Our starting design was a 67-residue minibinder, modeled with two helices lying against its target, a polymerase beta nucleotidyltransferase domain-containing protein from the PVC group.

The target sequence: MLVSGMERGSLLKTMRSALEAVYGRRLRGVLLYGSEAHGESRTDSDIDVLVLLDRVADIGDEISRCLEALYPVALKVGRRISAKPVDAQQYESLNCPLYQQVHREGVAG

The starting binder: MSLEEQLKRFIREIARRYEEYARRDGDDDSEKAVAFLAYALASAKSNYREFFGVKDDEAVEEALAEN

Backbone model:
């Protein structure tokens, strides 16, 4: 199924809800970025998402949790969701080009 | 352990599990596991590329092979 049946806003809400089910209060934000945020996405492109968490001690654990939450969504929309768990305080530091990019162009869910 | 070391370790573990399931008989559970692990591997490599400025997944694989 193409994302054409699900608007960017609906996709963000769906991803946010799935992540909240796994993370609860640890979830500080969900930010869409890259081509999907620009309206330049293609049906075969990844959906790029930054997942802001209260704290990240082991990124492997957090990637596993993101996959648990978002893999069913990815199957439903027929596209890969590229989820990047990051520490919310580190995100706000803007000491990384990726964080600067998301601050400029990201769309909050 | 550094973020880079954590990501490399995670990618290696997922790749190992993928290879284990890929060798098994193709029952429904094994096929679902292989599909999920392939997806997980792509996601983990994407994390590595974006955090460390690596150009593509082949370069990620070269970095991982430096064990």
């Amino acid at each position: 199924m193409l994302v054409s049946g699900m608007e960017r806003g609906s996709l963000l809400k769906t991803m946010r809800s799935a992540l909240e089910a796994v993370y609860g209060r640890r979830l500080r934000g969900v930010l869409l970025y890259g081509s999907e945020a620009h309206g330049e996405s293609r049906t075969d492109s990844d959906i790029d998402v930054l997942v802001l968490l209260d704290r990240v001690a082991d990124i492997g654990d957090e990637i596993s949790r993101c996959l648990e939450a978002l893999y069913p969504v990815a199957l439903k929309v027929g596209r890969r969701i590229s989820a990047k768990p990051v520490d919310a305080q580190q995100y706000e530091s803007l000491n990384c080009p990726l964080y600067q990019q998301v601050h400029r162009e990201g769309v909050a869910g | 352990m550094s973020l880079e070391e954590q990501l490399k370790r995670f990618i290696r573990e997922i790749a190992r599990r993928y290879e284990e399931y890929a060798r098994r008989d193709g029952d429904d559970d094994s096929e679902k596991a292989v599909a999920f692990l392939a997806y997980a591997l792509a996601s983990a490599k994407s994390n590595y590329r974006e955090f460390f400025g690596v150009k593509d997944d082949e370069a990620v694989e070269e970095a991982l092979a430096e064990n």

All the structures here, and the effect of every sequence change, were inferred by computation and not measured.

On the binder's first helix, L3 and L7 rested against target I59, F10 covered target G60 and I63, and Q6 hydrogen-bonded to the backbone of target A57 and I59. On the second helix, F36 and Y39 lay over target L67 and Y71, with Y39 also reaching target A74, R80 and the backbone of I81. Farther along, binder S46, N47 and E50 met the target strand from S82 to K84, and binder F51 sat among target I59, V86 and Y99. Each mutant was built on, and compared with, the best design so far, which I'll call the parent.

Under E5Q+F36K+F51K, the predicted interface became much weaker. Binder position 5 had no regular contact with the target, but both phenylalanines had covered hydrophobic surface, which lysine would probably suit poorly. The mutant could not be placed reliably, so we had no new contacts to examine.

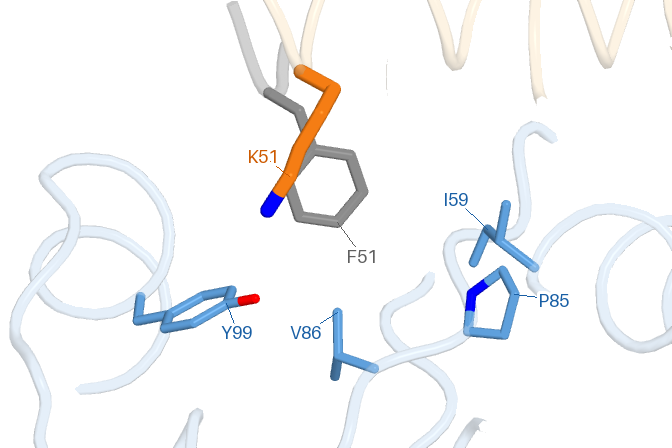
F51K near target I59, P85, V86 and Y99, with the old side chain gray, the new one orange and target residues blue. In every panel, a dashed line is a polar contact in that particular model; the description keeps to bonds found in a majority of the models.

Mutant L3R+F10H was predicted to lower affinity. Binder R3 kept the leucine's contact with target I59 and added backbone hydrogen bonds to V56 and A57. Binder H10 stayed on target G60 and I63, bonded to the G60 backbone and reached S64. Elsewhere, binder S46 lost its bond to target S82. Extra hydrogen bonds need not pay off, since polar groups must shed water to form them.

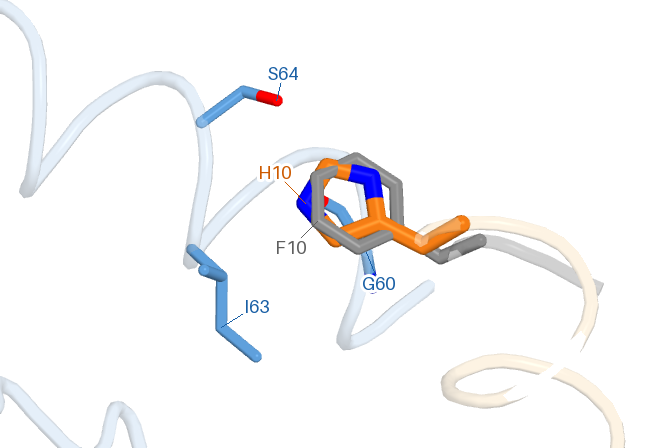
F10H with target G60, I63 and S64.

When A35F+E50D was modeled, the complex was essentially unaffected, and the parent stayed. Binder F35 only grazed target Y71, as the alanine had. Binder D50 kept the glutamate's hydrogen bond to target Y33 and salt bridge to K84, and added contact with L98. It also remained close to the like charge of target D48.

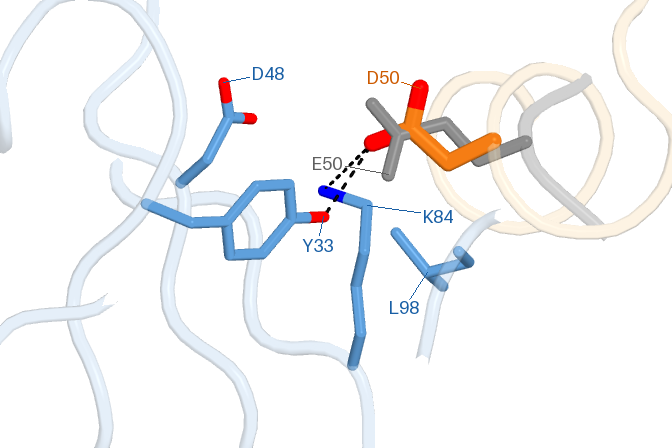
E50D with target Y33, D48, K84 and L98.

With L7I+Y39L applied, predicted binding was sharply reduced. Binder I7 still met target I59, but L39 kept only target Y71 and R80, giving up L67, A74 and the hydrogen bond to I81. Binder F36 picked up target E68. Leucine has neither tyrosine's reach nor its hydroxyl, so position 39 seemed the likelier cause.

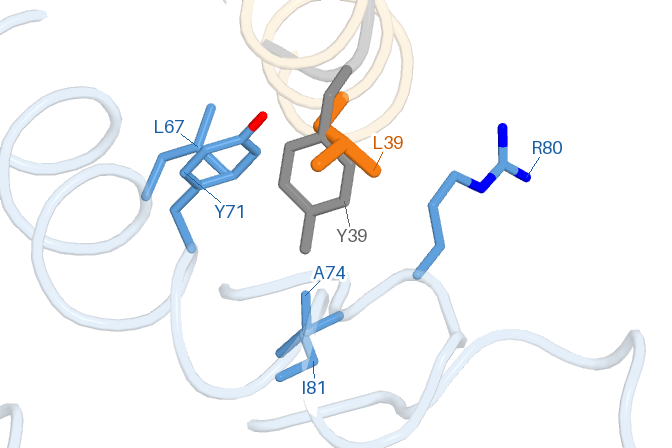
Y39L with target L67, Y71, A74, R80 and I81.

For modeled binding, F10E+E50D+F51V was severely detrimental, and no dependable arrangement emerged. E50D had already appeared in a neutral mutant, which pointed toward the other replacements. One put a charge where a ring had covered target G60 and I63, and the other shrank the group lying among target I59, V86 and Y99.

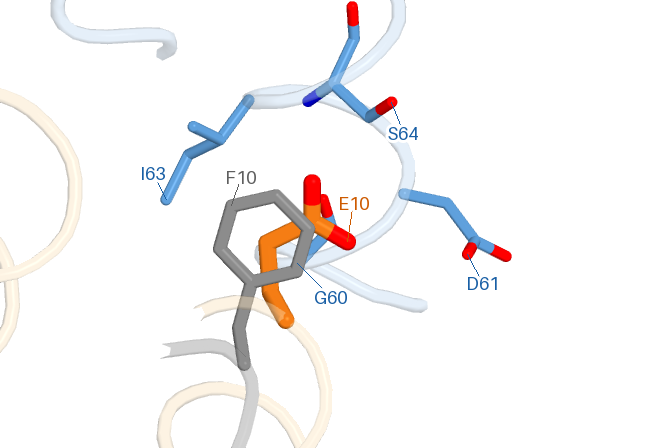
F10E with target G60, D61, I63 and S64.

With A35W+N47E, the binder was expected to bind far less tightly. Even tryptophan at 35 only skimmed target Y71. Binder N47 had touched target I63 and K84 and hydrogen-bonded to the A83 backbone, whereas E47 kept only K84, perhaps because it was longer and lacked the amide donor. Binder F36, Y39 and S46 also lost contacts, despite gains by Q6 and F36.

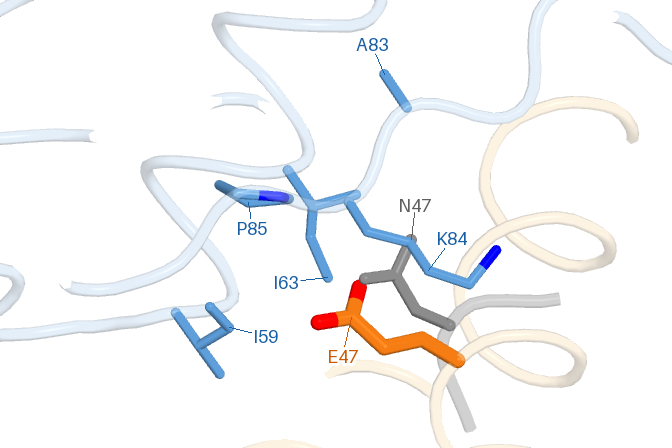
N47E with target I59, I63, A83, K84 and P85.

Under D28P+K45Y+E50G, the predicted interface became stronger, and this mutant became the parent. Binder positions 28 and 45 made no lasting target contact before or after. Glycine at 50 gave up the bonds to target Y33 and K84 and only brushed K84 and L98, but it also removed a negative charge beside target D48. That relief may have outweighed the lost salt bridge, although the other two replacements could have helped through the binder's own structure.

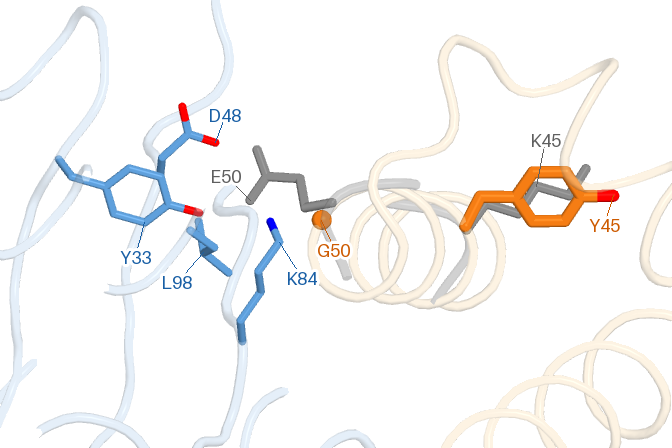
E50G and K45Y with target Y33, D48, K84 and L98.

Mutant F10H+N47Q was predicted to lower affinity greatly. Binder H10 still lay against target G60 and I63, and Q47 retained the asparagine's partners, including the hydrogen bond to target A83. The contacts did not explain this loss.

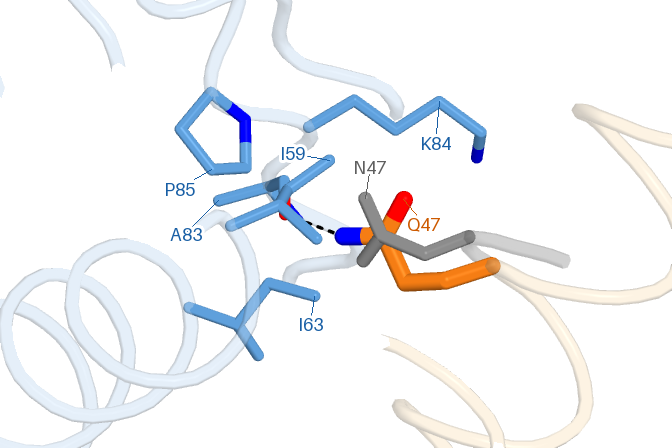
N47Q with target I59, I63, A83, K84 and P85.

When L3M+R9K+F36L was modeled, the complex was destabilized. Binder M3 stayed on target I59, and L36 on target L67 and Y71. Binder R9, however, had formed a salt bridge with target D58, and the shorter lysine did not sustain it. That loss, or the smaller side chain at 36, could have been responsible.

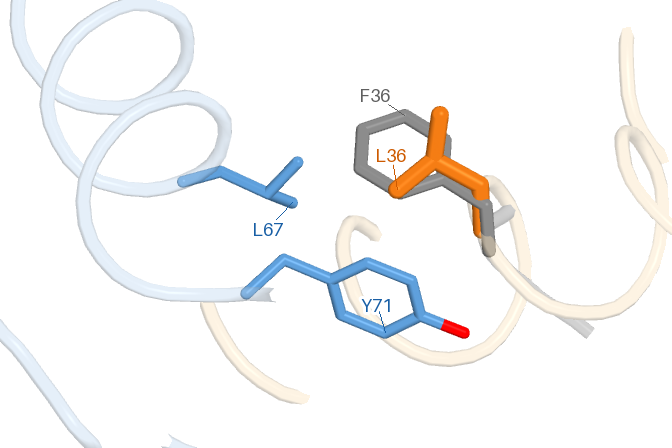
F36L with target L67 and Y71.

With R9Y+Y39N+N47D applied, predicted binding fell steeply, leaving the binder's placement uncertain. The replacements removed the charge that had paired with target D58, the ring spanning target L67 to R80, and the amide beside target A83. Any of these could have mattered.

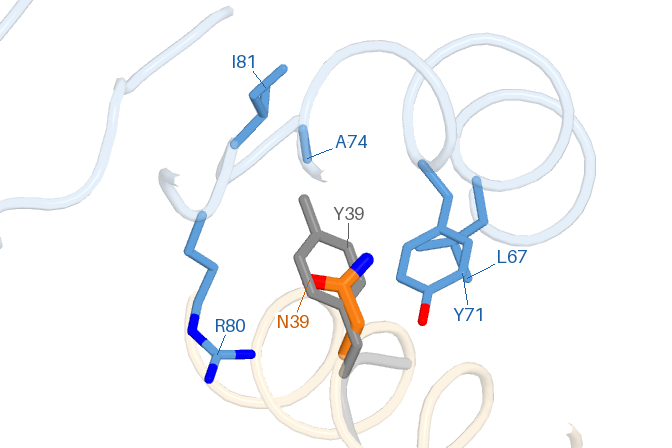
Y39N, laid onto the parent's pose, with target L67, Y71, A74, R80 and I81.

For predicted binding, S43G+N47E+G50D was highly detrimental, with no trustworthy complex to inspect. Binder S43 had lightly touched target I63, L67 and A83, and glycine there might loosen the helix. The mutant also lost the asparagine at 47 and restored an acid at 50, the position near target D48.

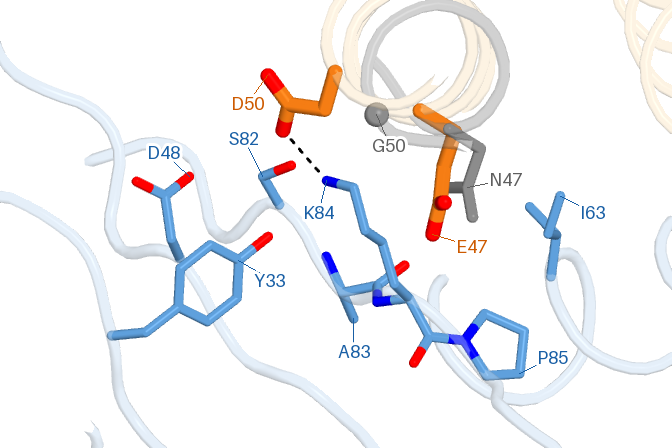
N47E and G50D with target Y33, D48, I63, S82, A83, K84 and P85.

With Y39R+N47R+G50I, the binder was expected to bind much less tightly, and it found no clear position. The arginines replaced residues that had been next to target R80 and K84, so repulsion was plausible. Isoleucine also added bulk where glycine had just skirted target K84 and L98.

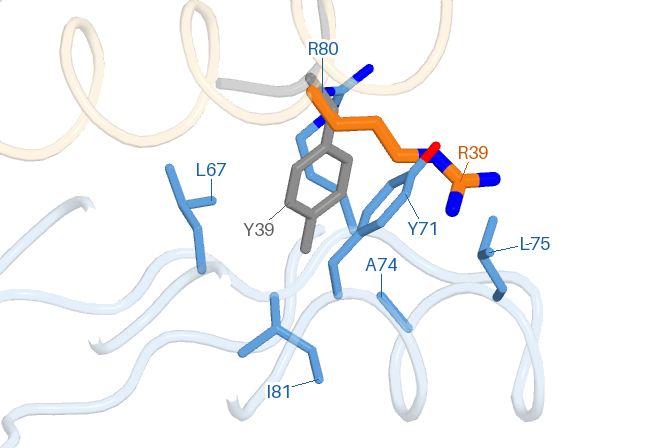
Y39R, laid onto the parent's pose, with target L67, Y71, A74, L75, R80 and I81.

Under R9M+Y39K+A40G, the predicted interface became far weaker, and the docking was unresolved. Methionine could not form the salt bridge to target D58, lysine lacked the tyrosine's broad ring, and glycine removed a methyl group that had grazed target L67.

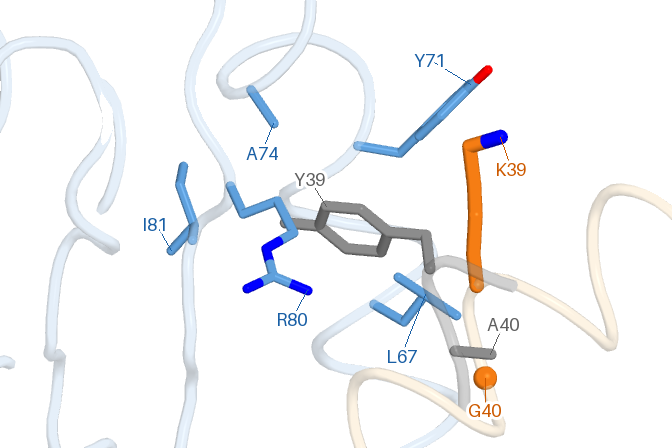
Y39K and A40G with target L67, Y71, A74, R80 and I81.

Mutant S43V+S46D was predicted to enhance affinity, and it became the parent. Where serine 43 had made only glancing contact, valine settled against target L67, R80 and S82, and binder A40 now engaged L67 as well. Serine 46 had hydrogen-bonded to target S82 and K84 in the previous parent. Aspartate kept the S82 bond and made a salt bridge with K84, although it too lay near target D48. Both fuller packing and charge pairing may have contributed.

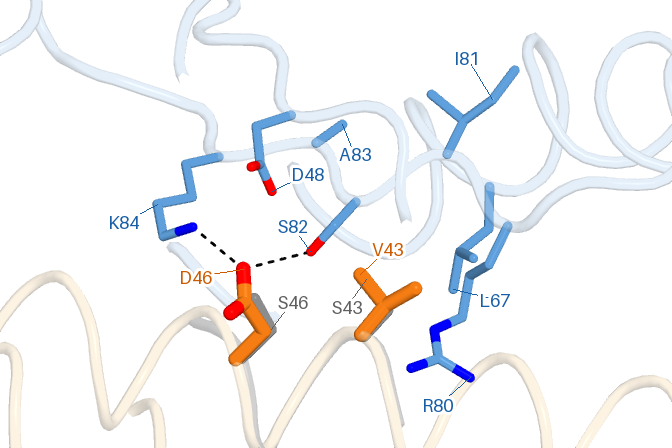
S43V and S46D with target D48, L67, R80, I81, S82, A83 and K84.

When L3F+Q6W+G50L was modeled, the complex was strongly destabilized and had no well-defined geometry. All three side chains grew, so crowding was one possibility. Tryptophan also removed the amide with which binder Q6 had bonded to the backbone of target A57 and I59.

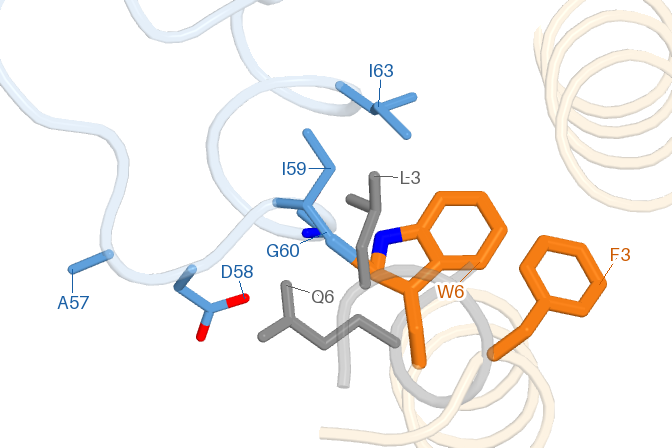
Q6W and L3F with target A57, D58, I59, G60 and I63.

With N47Q+G50S applied, predicted binding was greatly reduced. Binder Q47 still touched target I63 and K84, but its backbone hydrogen bond moved from target A83 to P85. Binder S50 leaned on target K84 and Q6 gained contact with I59, while binder F51 lost both I59 and K84. The added bulk may have displaced this end of the helix.

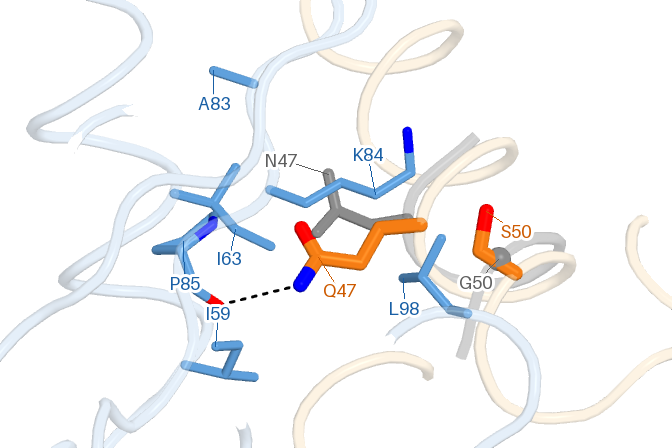
N47Q and G50S with target I59, I63, A83, K84, P85 and L98.

For modeled binding, D27S+F36K was detrimental. Binder position 27, in a loop, remained out of steady contact. Binder K36 kept target Y71 and formed a salt bridge with E68, but it left L67, as did binder A40. The new charge pair may not have made up for the lost packing.

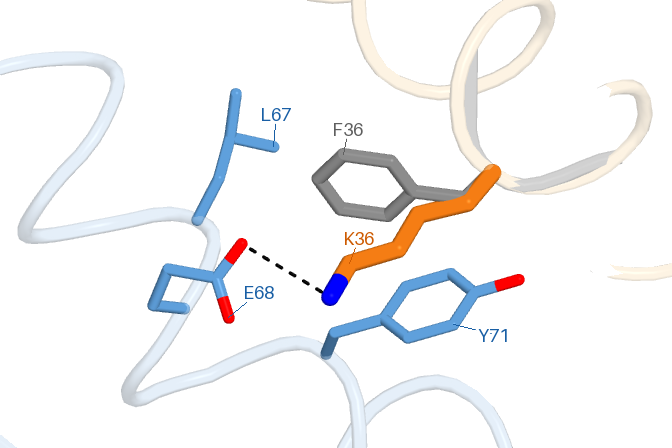
F36K with target L67, E68 and Y71.

With F10H+F36K+A42G, the binder was expected to bind about as tightly, and the parent was retained. Binder H10 kept target G60 and I63, K36 again traded target L67 for E68, and G42 kept only a trace of the alanine's contact with target R80. Binder A40 left target L67, and Q6 lost its bond to target A57. Like charges also drew together, binder D46 with target D46 and binder R49 with target R80. The contacts offered no reason for this tolerance, but it cautioned against blaming F10H or F36K alone for earlier losses.

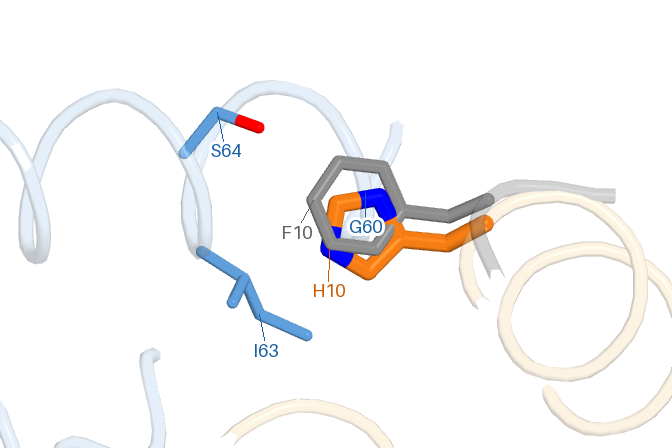
F10H with target G60, I63 and S64.

The best design overall was therefore the parent carrying D28P+S43V+K45Y+S46D+E50G. It was predicted to bind far better than the starting design, with a confidently modeled interface.

Its sequence: MSLEEQLKRFIREIARRYEEYARRDGDPDSEKAVAFLAYALAVAYDNYRGFFGVKDDEAVEEALAEN

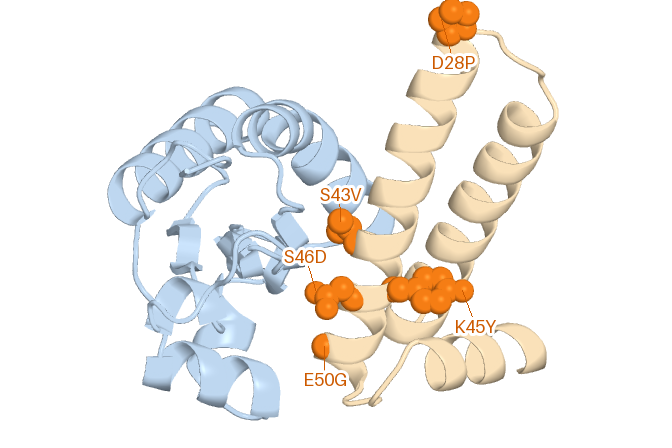
The final complex, with the target pale blue, the binder pale orange and side chains that differ from the start as orange spheres.

So what did this target want? The predictions favored hydrophobic cover of its helix, combined with hydrogen bonds to exposed backbone. That meant binder L3, L7 and F51 around target I59, with F51 extending to V86, L98 and Y99, while Q6 bonded to the target backbone and R9 could pair with target D58. Binder Y39 supplied a ring and hydroxyl for the patch from target L67 to I81, and N47 a short amide for target A83. Every mutant that changed binder position 39, 47 or 51 was predicted to be much worse, though always with other replacements present. Phenylalanines at binder 10 and 36 remained the safer choices, but one combination tolerated losing both.

The predicted gains came in sets that included a small branched hydrophobe at binder 43, an acid at 46 facing target K84, and glycine at 50. The predictions argued against charge or extra length at 47, against smaller or positive side chains at 39 and 51, and, more tentatively, against refilling position 50. Added bulk at 35 found no more target surface, and new polar contacts on their own were no promise of better predicted binding.